The target is a putative endonuclease from bacteria.

Target sequence: MNWVVYVLRCADDSLYTGITKDIERRIYEHNECDQKGAKYTRARRPVKLVYQEPHEDRASASQREHAIKQLSRSQKLGLVNAS

Starting nanobody, numbered sequentially along the chain: QVQLVESGGGLVQAGDSLRLSCAASGRTSSLYMTAWFRQAPGKEREFVAAIVLSRGYTYYADSVRGRFTISKDNAKNTVNLRMNSLKSEDTAIYYCAAVKDIGVTGRPEASDYDYWGQGTQVTVSS

A model of the two together, with the target as the first chain:
């Protein structure tokens, strides 16, 4: 089962990092679903997917998510633009 | 090579409903997402609604949420926009647009779309 680590660009140009098993559903939830979205992105809609990478399991995805969250904005943009 | 043709526009009264259709032809199986944009005189083109063709996820601008419904008809290769409770503010040229990129984009900006129709005029009189 395939996990995805992803980065969204929000309407205020901030970046949000998360993980999911279903990227299409999750992006829909962020933009359109108040109950299943995230507080951060709900306040900053619309959001756009700008980066994703596949992972084999949740543990690997969570570790990578944490690493990405530790990056500076410049480093995150480097990741986004390289993809 | 995809060609998009809009239909269903016209002159209606405030409160009326209209149904726009976007007929796609050519290599339509590669299309990922179809959307409606609109442009009122003197304004920039703005997003209205979009649908992910494979999964059916729909996106709406706040100004139309609850009044407009985007849907697809795979047999006819059409994407429809049902517009209820029309207001004078909805007066615009409505454009169908499509993108064939496999990637997930959420709500794309106009610059992300590869194919555009010629537009259909919707005029809502008060």
């Amino acid at each position: 089962m395939n996990w995805v680590v992803y980065v969204l660009r929000c309407a205020d140009d901030s970046l949000y990092t998360g993980i999911t098993k279903d990227i299409e559903r999750r992006i829909y939830e962020h933009n359109e679903c108040d109950q299943k979205g995230a507080k951060y992105t709900r306040a900053r809609r619309p959001v756009k997917l700008v980066y994703q990478e596949p992972h084999e399991d949740r543990a690997s995805a969570s570790q990578r998510e944490h690493a990405i969250k530790q990056l500076s904005r410049s480093q995150k943009l480097g990741l986004v633009n390289a993809s | 090579q995809v060609q998009l043709v809009e239909s269903g526009g016209g002159l209606v009264q405030a409160g009326d409903s209209l149904r726009l259709s976007c007929a796609a032809s050519g290599r339509t199986s590669s299309l990922y997402m179809t959307a409606w944009f609109r442009q009122a005189p003197g304004k920039e083109r703005e997003f209205v609604a979009a649908i992910v063709l494979s999964r059916g996820y729909t996106y709406y601008a706040d100004s139309v949420r609850g009044r407009f419904t985007i849907s697809k008809d795979n047999a006819k290769n059409t994407v429809n926009l049902r517009m209820n409770s029309l207001k004078s503010e909805d007066t615009a040229i409505y454009y169908c647009a499509a993108v064939k990129d496999i990637g997930v984009t959420g709500r794309p900006e106009a610059s992300d779309y590869d194919y555009w129709g010629q537009g259909t005029q919707v005029t809502v009189s008060s």

All structures and binding changes here are computed predictions, unconfirmed by measurement.

Round 1 tries Y57F/T105G. Binder Tyr57, in CDR2, rests against the target's helical Glu24, Arg25 and Tyr28, while Thr105, in CDR3, grazes target Lys48 and Leu49. The binder with Y57F/T105G is predicted to badly underperform the current lead, the starting design. No reliable pose emerges. Glycine may loosen CDR3, but the two changes cannot be separated here.

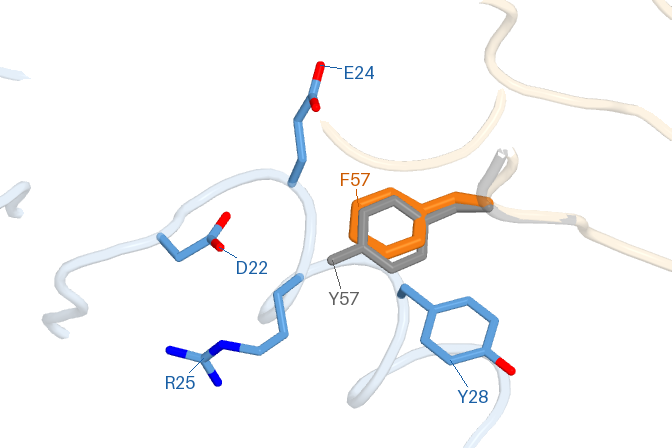
Y57F laid onto the earlier pose, with the old side chain gray, the new one orange, and target Asp22, Glu24, Arg25 and Tyr28 blue. The close-ups each come from a single predicted structure, whose polar contacts are dashed; the text goes by what most predictions agree on, which may be fewer bonds.

Round 2 makes Y57Q, removing the ring that lies on target Glu24, Arg25 and Tyr28. Y57Q renders the binder far less potent in the prediction. Its placement becomes uncertain, perhaps because flexible, polar glutamine offers the helix no flat packing face.

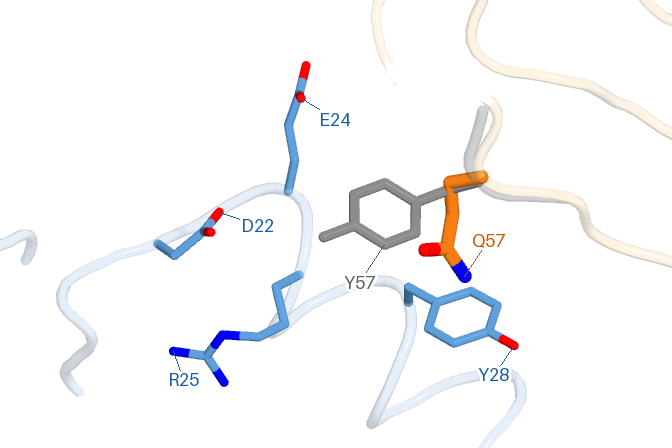
Y57Q laid onto the earlier pose, near target Glu24, Arg25 and Tyr28.

Round 3 combines Y57F/Y59H. Tyr57 covers target Glu24, Arg25 and Tyr28, and its CDR2 neighbor Tyr59 covers target Tyr28, Asn31 and Glu32. If both changes were made, predicted binding would probably be compromised. The complex has no dependable structure. Histidine's smaller, more polar ring may fit poorly, though neither change is isolated.

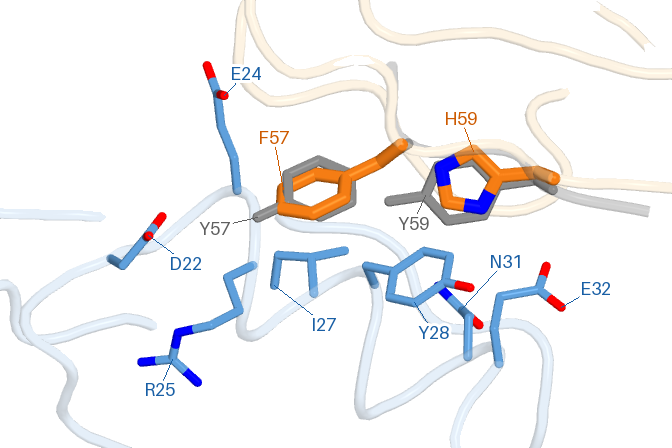
Y57F/Y59H with target residues including Glu24, Tyr28 and Glu32.

Round 4 tests Y59W, enlarging the ring that sits against target Tyr28, Asn31 and Glu32. After Y59W, the binder is expected to show a large loss in affinity relative to the current lead. No convincing pose remains, suggesting that aromatic character is not enough and that size or the hydroxyl matters.

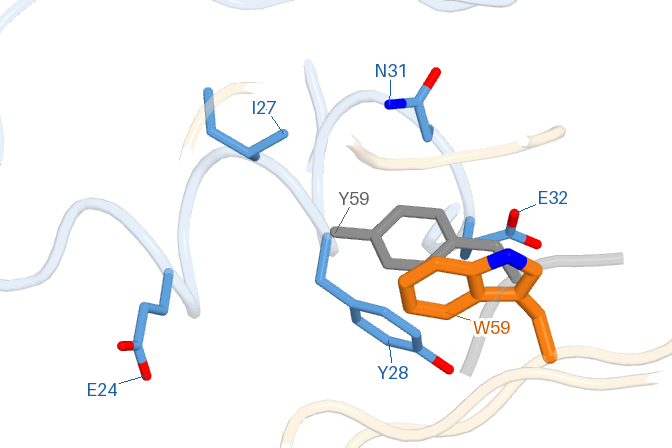
Y59W beside target Tyr28, Asn31 and Glu32.

Round 5 introduces G106W in CDR3, where glycine only brushes target Ile27 and Asn31. Of the current lead and the G106W variant, neither is predicted to be the better binder. Trp106 lies against target Asn31 and Pro46, but binder Arg107 loses its own contact with that proline. The trade may cancel out, so Gly106 stays.

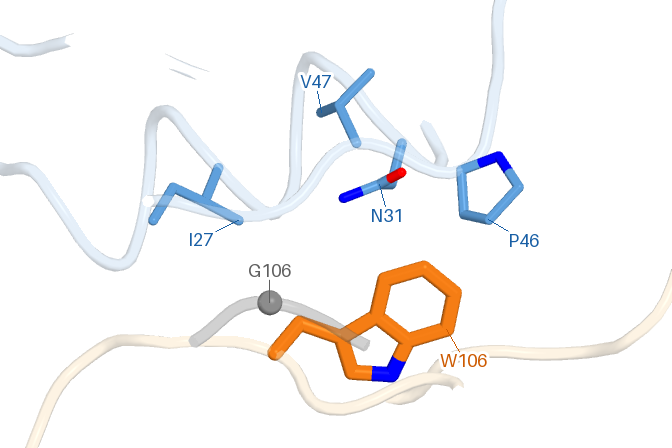
G106W among target Ile27, Asn31, Pro46 and Val47.

Round 6 makes Y59M, replacing the tyrosine that meets target Tyr28, Asn31 and Glu32. The model estimates that Y59M sharply diminishes binding. It cannot place the binder with confidence. Methionine is hydrophobic but probably cannot stand in for a rigid ring with a polar tip.

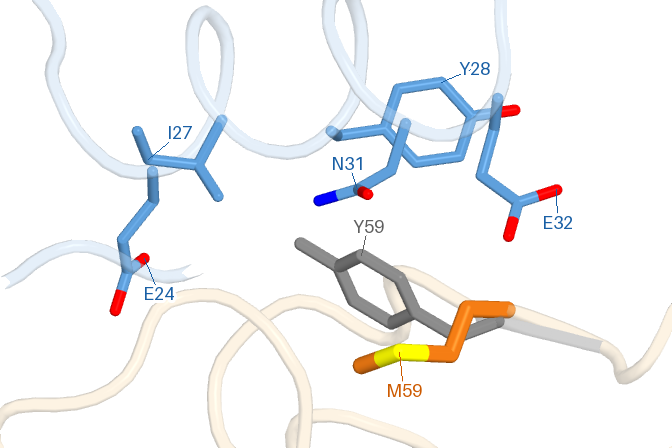
Y59M laid onto the earlier pose, near target Tyr28, Asn31 and Glu32.

Round 7 tries R55N in CDR2, where arginine forms salt bridges with target Asp22 and Glu24. The binder with R55N is predicted to fall far short of the current lead. The pose is unresolved. Short, neutral asparagine presumably lacks the reach and charge to span both carboxylates.

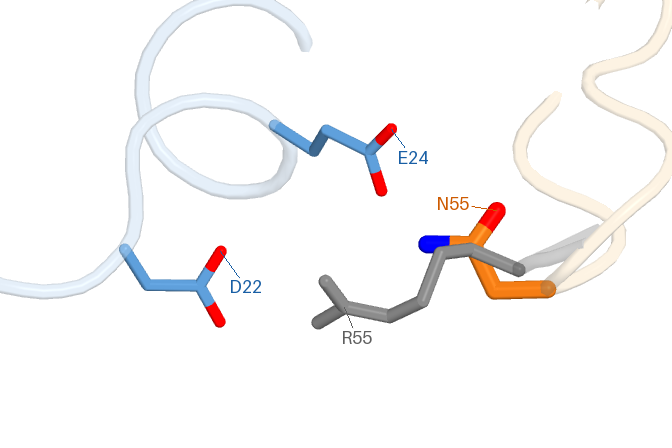
R55N laid onto the earlier pose, near target Asp22 and Glu24.

Round 8 pairs V52P/Y59Q in CDR2. Val52 skims target Glu24, and Tyr59 presses on target Tyr28, Asn31 and Glu32. The pair renders the modelled binder much less potent. No stable arrangement is found. Proline could distort the loop and glutamine gives up the ring, so either may be responsible.

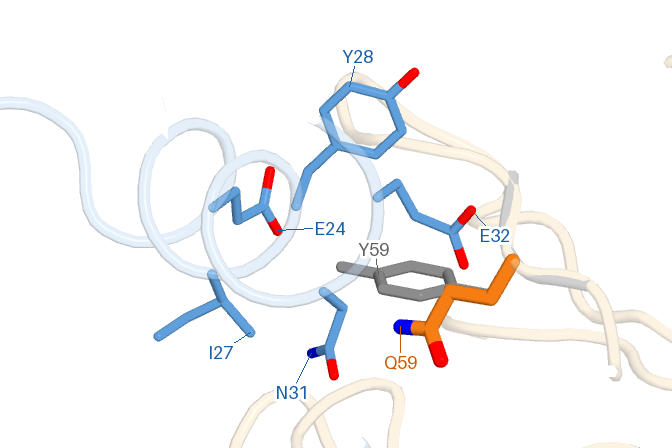
Y59Q laid onto the earlier pose, near target Tyr28, Asn31 and Glu32.

Round 9 combines Y57F/Y113L. Tyr57 lies on target Glu24, Arg25 and Tyr28, while Tyr113, in CDR3, has no lasting target contact. With these changes, predicted binding would probably be improved, and the variant becomes the current lead. Phe57 keeps the same partners, Leu113 stays off the interface, and binder Tyr59 gains a hydrogen bond to the backbone of target Tyr28. Neither change can take sole credit. The hydroxyl at 57 appears dispensable here, which casts suspicion on T105G and Y59H in the earlier pairs.

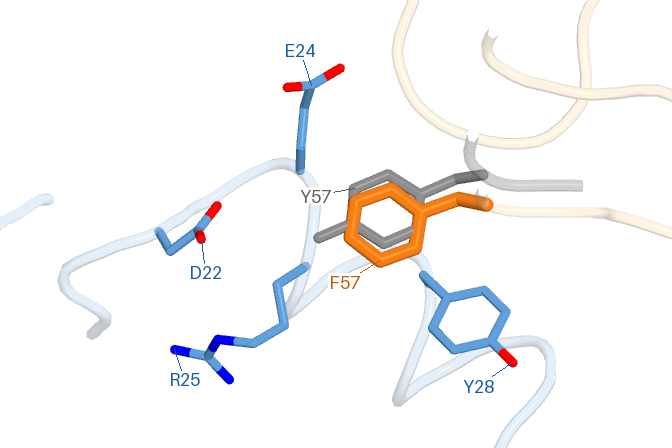
Y57F with target Asp22, Glu24, Arg25 and Tyr28.

Round 10 tests R107S in CDR3, where arginine leans on Pro46 in a target loop. After R107S, the binder is expected to lose affinity relative to the current lead. Ser107 makes no steady contact, probably because it is too short to reach the proline.

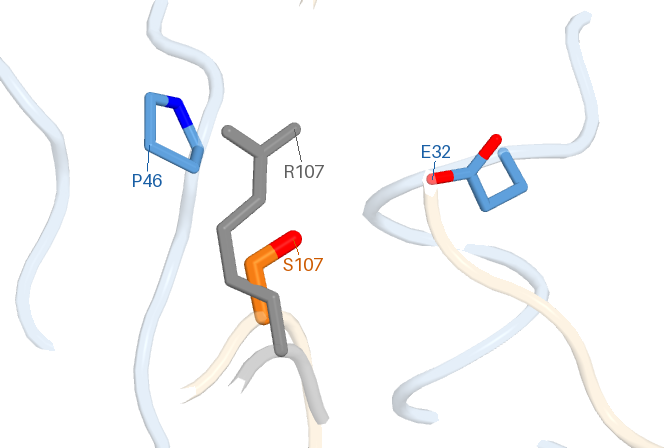
R107S near target Glu32 and Pro46.

Round 11 makes R55K, exchanging the arginine that bridges target Asp22 and Glu24 for another cation. Of the two designs, the predicted better binder is the current lead, by a wide margin. The variant has no trustworthy pose. Together with R55N, this suggests that the acidic pair needs arginine's broad, forked guanidinium group as well as its charge.

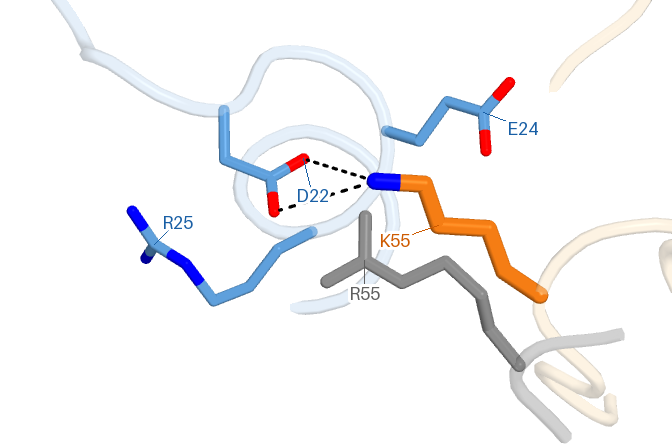
R55K near target Asp22, Glu24 and Arg25.

Round 12 tries R107K, replacing the arginine that rests on target Pro46. The model estimates that R107K greatly diminishes binding. The binder's position becomes uncertain. Arginine's flat end may suit the proline ring, but the contacts do not explain why lysine fares worse than serine.

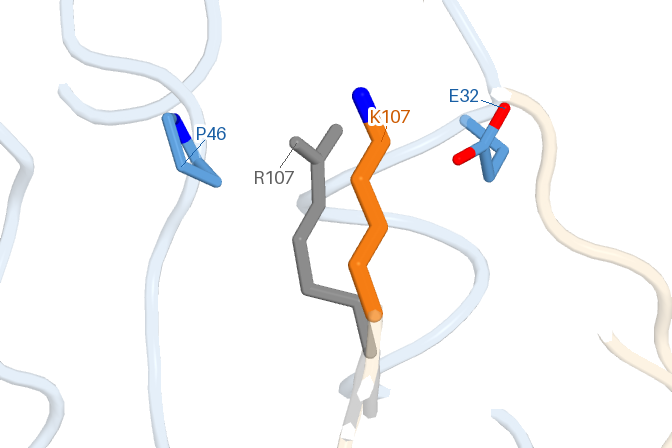
R107K near target Glu32 and Pro46.

Round 13 introduces Y59N. Tyr59 now hydrogen bonds to the backbone of target Tyr28 while lying against that residue, Asn31 and Glu32. The binder with Y59N is predicted to trail the current lead by far. No credible pose results. Asparagine can hydrogen bond, but likely falls short of the backbone and covers little of the helix.

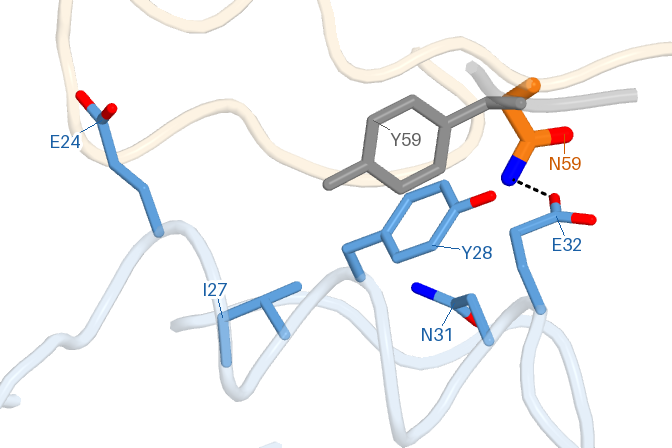
Y59N beside target Tyr28, Asn31 and Glu32.

Round 14 tests Y59A, trimming the side chain that meets target Tyr28, Asn31 and Glu32 to a methyl group. Y59A renders the binder far less potent by prediction. The pose is again undefined. With every replacement so far faring poorly, the site seems to need tyrosine's particular combination of ring and hydroxyl.

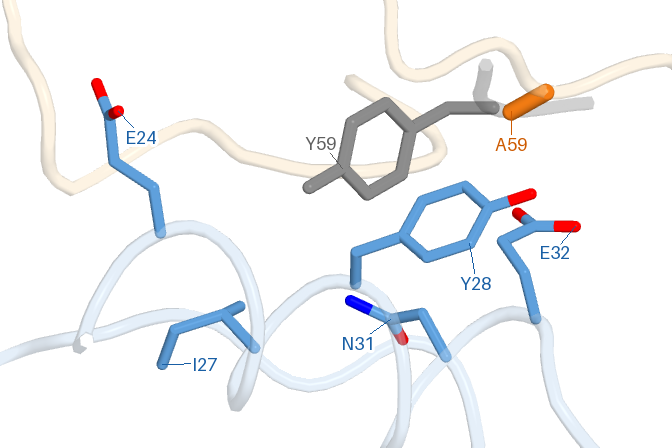
Y59A beside target Tyr28, Asn31 and Glu32.

Round 15 makes F57W, where phenylalanine sits on target Glu24, Arg25 and Tyr28. If F57W were made, modelled binding would probably be severely compromised. No firm placement survives. The indole may be too bulky for a spot that accepts a single six-membered ring.

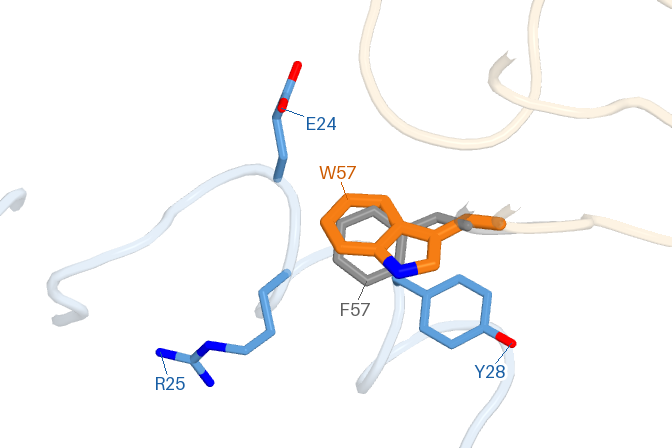
F57W against target Glu24, Arg25 and Tyr28.

Round 16 tries T105L. In the current lead, Thr105 nestles against target Ile27 and Leu49. After T105L, the binder is expected to gain affinity, and this variant becomes the current lead. Leu105 shifts to target Ile23 and Glu24 in the helix. Its larger nonpolar side chain probably buries more surface against the isoleucine and the glutamate's carbon stem.

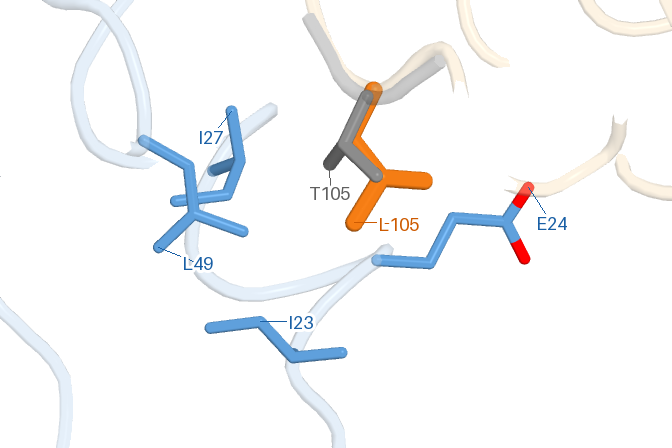
T105L among target Ile23, Glu24, Ile27 and Leu49.

Round 17 introduces I102S in CDR3, where isoleucine has no persistent target contact. Of the current lead and the I102S variant, the predicted better binder is the variant, which takes over as lead. Ser102 also stays clear of the target, and binder Glu109 loses a salt bridge to target Lys48. The contacts do not explain the gain, though an effect on loop shape is possible.

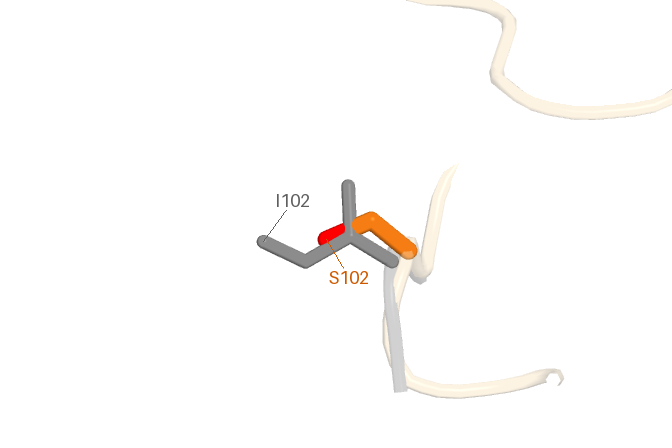
I102S, with no target residue close enough to be drawn.

Round 18 pairs Y32R/D112E. Tyr32, in CDR1, hydrogen bonds to and rests on target Glu24, while Asp112, in CDR3, has no steady contact in the current lead. The model estimates that the pair leaves binding essentially unchanged, so it is not kept. Arg32 forms a salt bridge with target Glu24, and Glu112 forms one with target Lys48. The backbones of binder Leu105 and Arg107 also hydrogen bond to that lysine, and Leu105 adds contact with target Ile27. The cost of stripping water from charged groups and losing the tyrosine's packing may offset these additions.

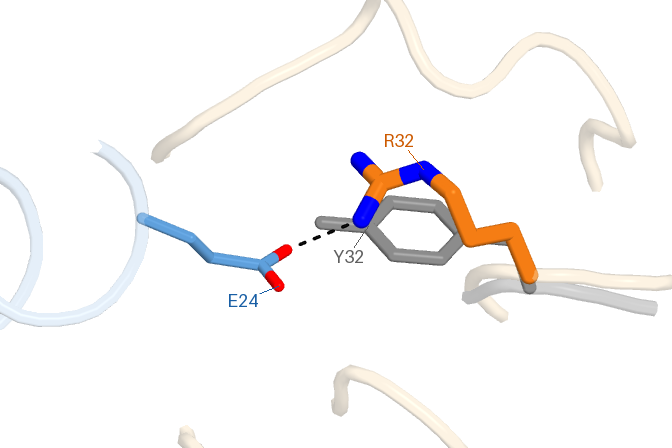
Y32R beside target Glu24.

The best design overall carries Y57F/I102S/T105L/Y113L. It is predicted to bind far better than the start, with a confidently modelled interface.

Final sequence: QVQLVESGGGLVQAGDSLRLSCAASGRTSSLYMTAWFRQAPGKEREFVAAIVLSRGFTYYADSVRGRFTISKDNAKNTVNLRMNSLKSEDTAIYYCAAVKDSGVLGRPEASDLDYWGQGTQVTVSS

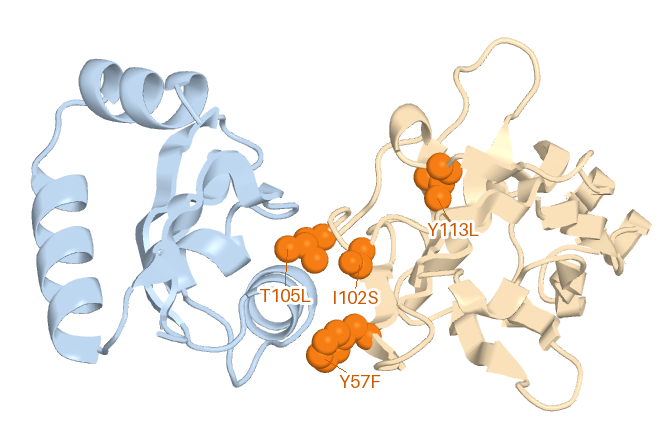
The final complex, with the target pale blue, the binder pale orange and the changed side chains as orange spheres.

The predictions favor a binder that covers the target's helical face from Ile23 to Glu32. CDR2 is especially sensitive: it needs arginine at 55 for target Asp22 and Glu24, phenylalanine or tyrosine at 57 over target Glu24, Arg25 and Tyr28, and tyrosine at 59 against target Tyr28, Asn31 and Glu32. Binder Tyr32 also holds target Glu24, while the backbone of framework Tyr60 and the charge of framework Arg65, neither tested, engage target Glu32. In CDR3, the predictions favor nonpolar leucine at 105 beside target Ile23, arginine at 107 on target Pro46, and serine at 102 away from the interface.

They disfavor lysine or short polar residues in place of Arg55 or Arg107, tryptophan or glutamine at 57, and every replacement tried for Tyr59. Extra bulk at 106 and added salt bridges to target Glu24 and Lys48 bring no predicted benefit, so close fit along the helix appears to matter more than simply adding contacts.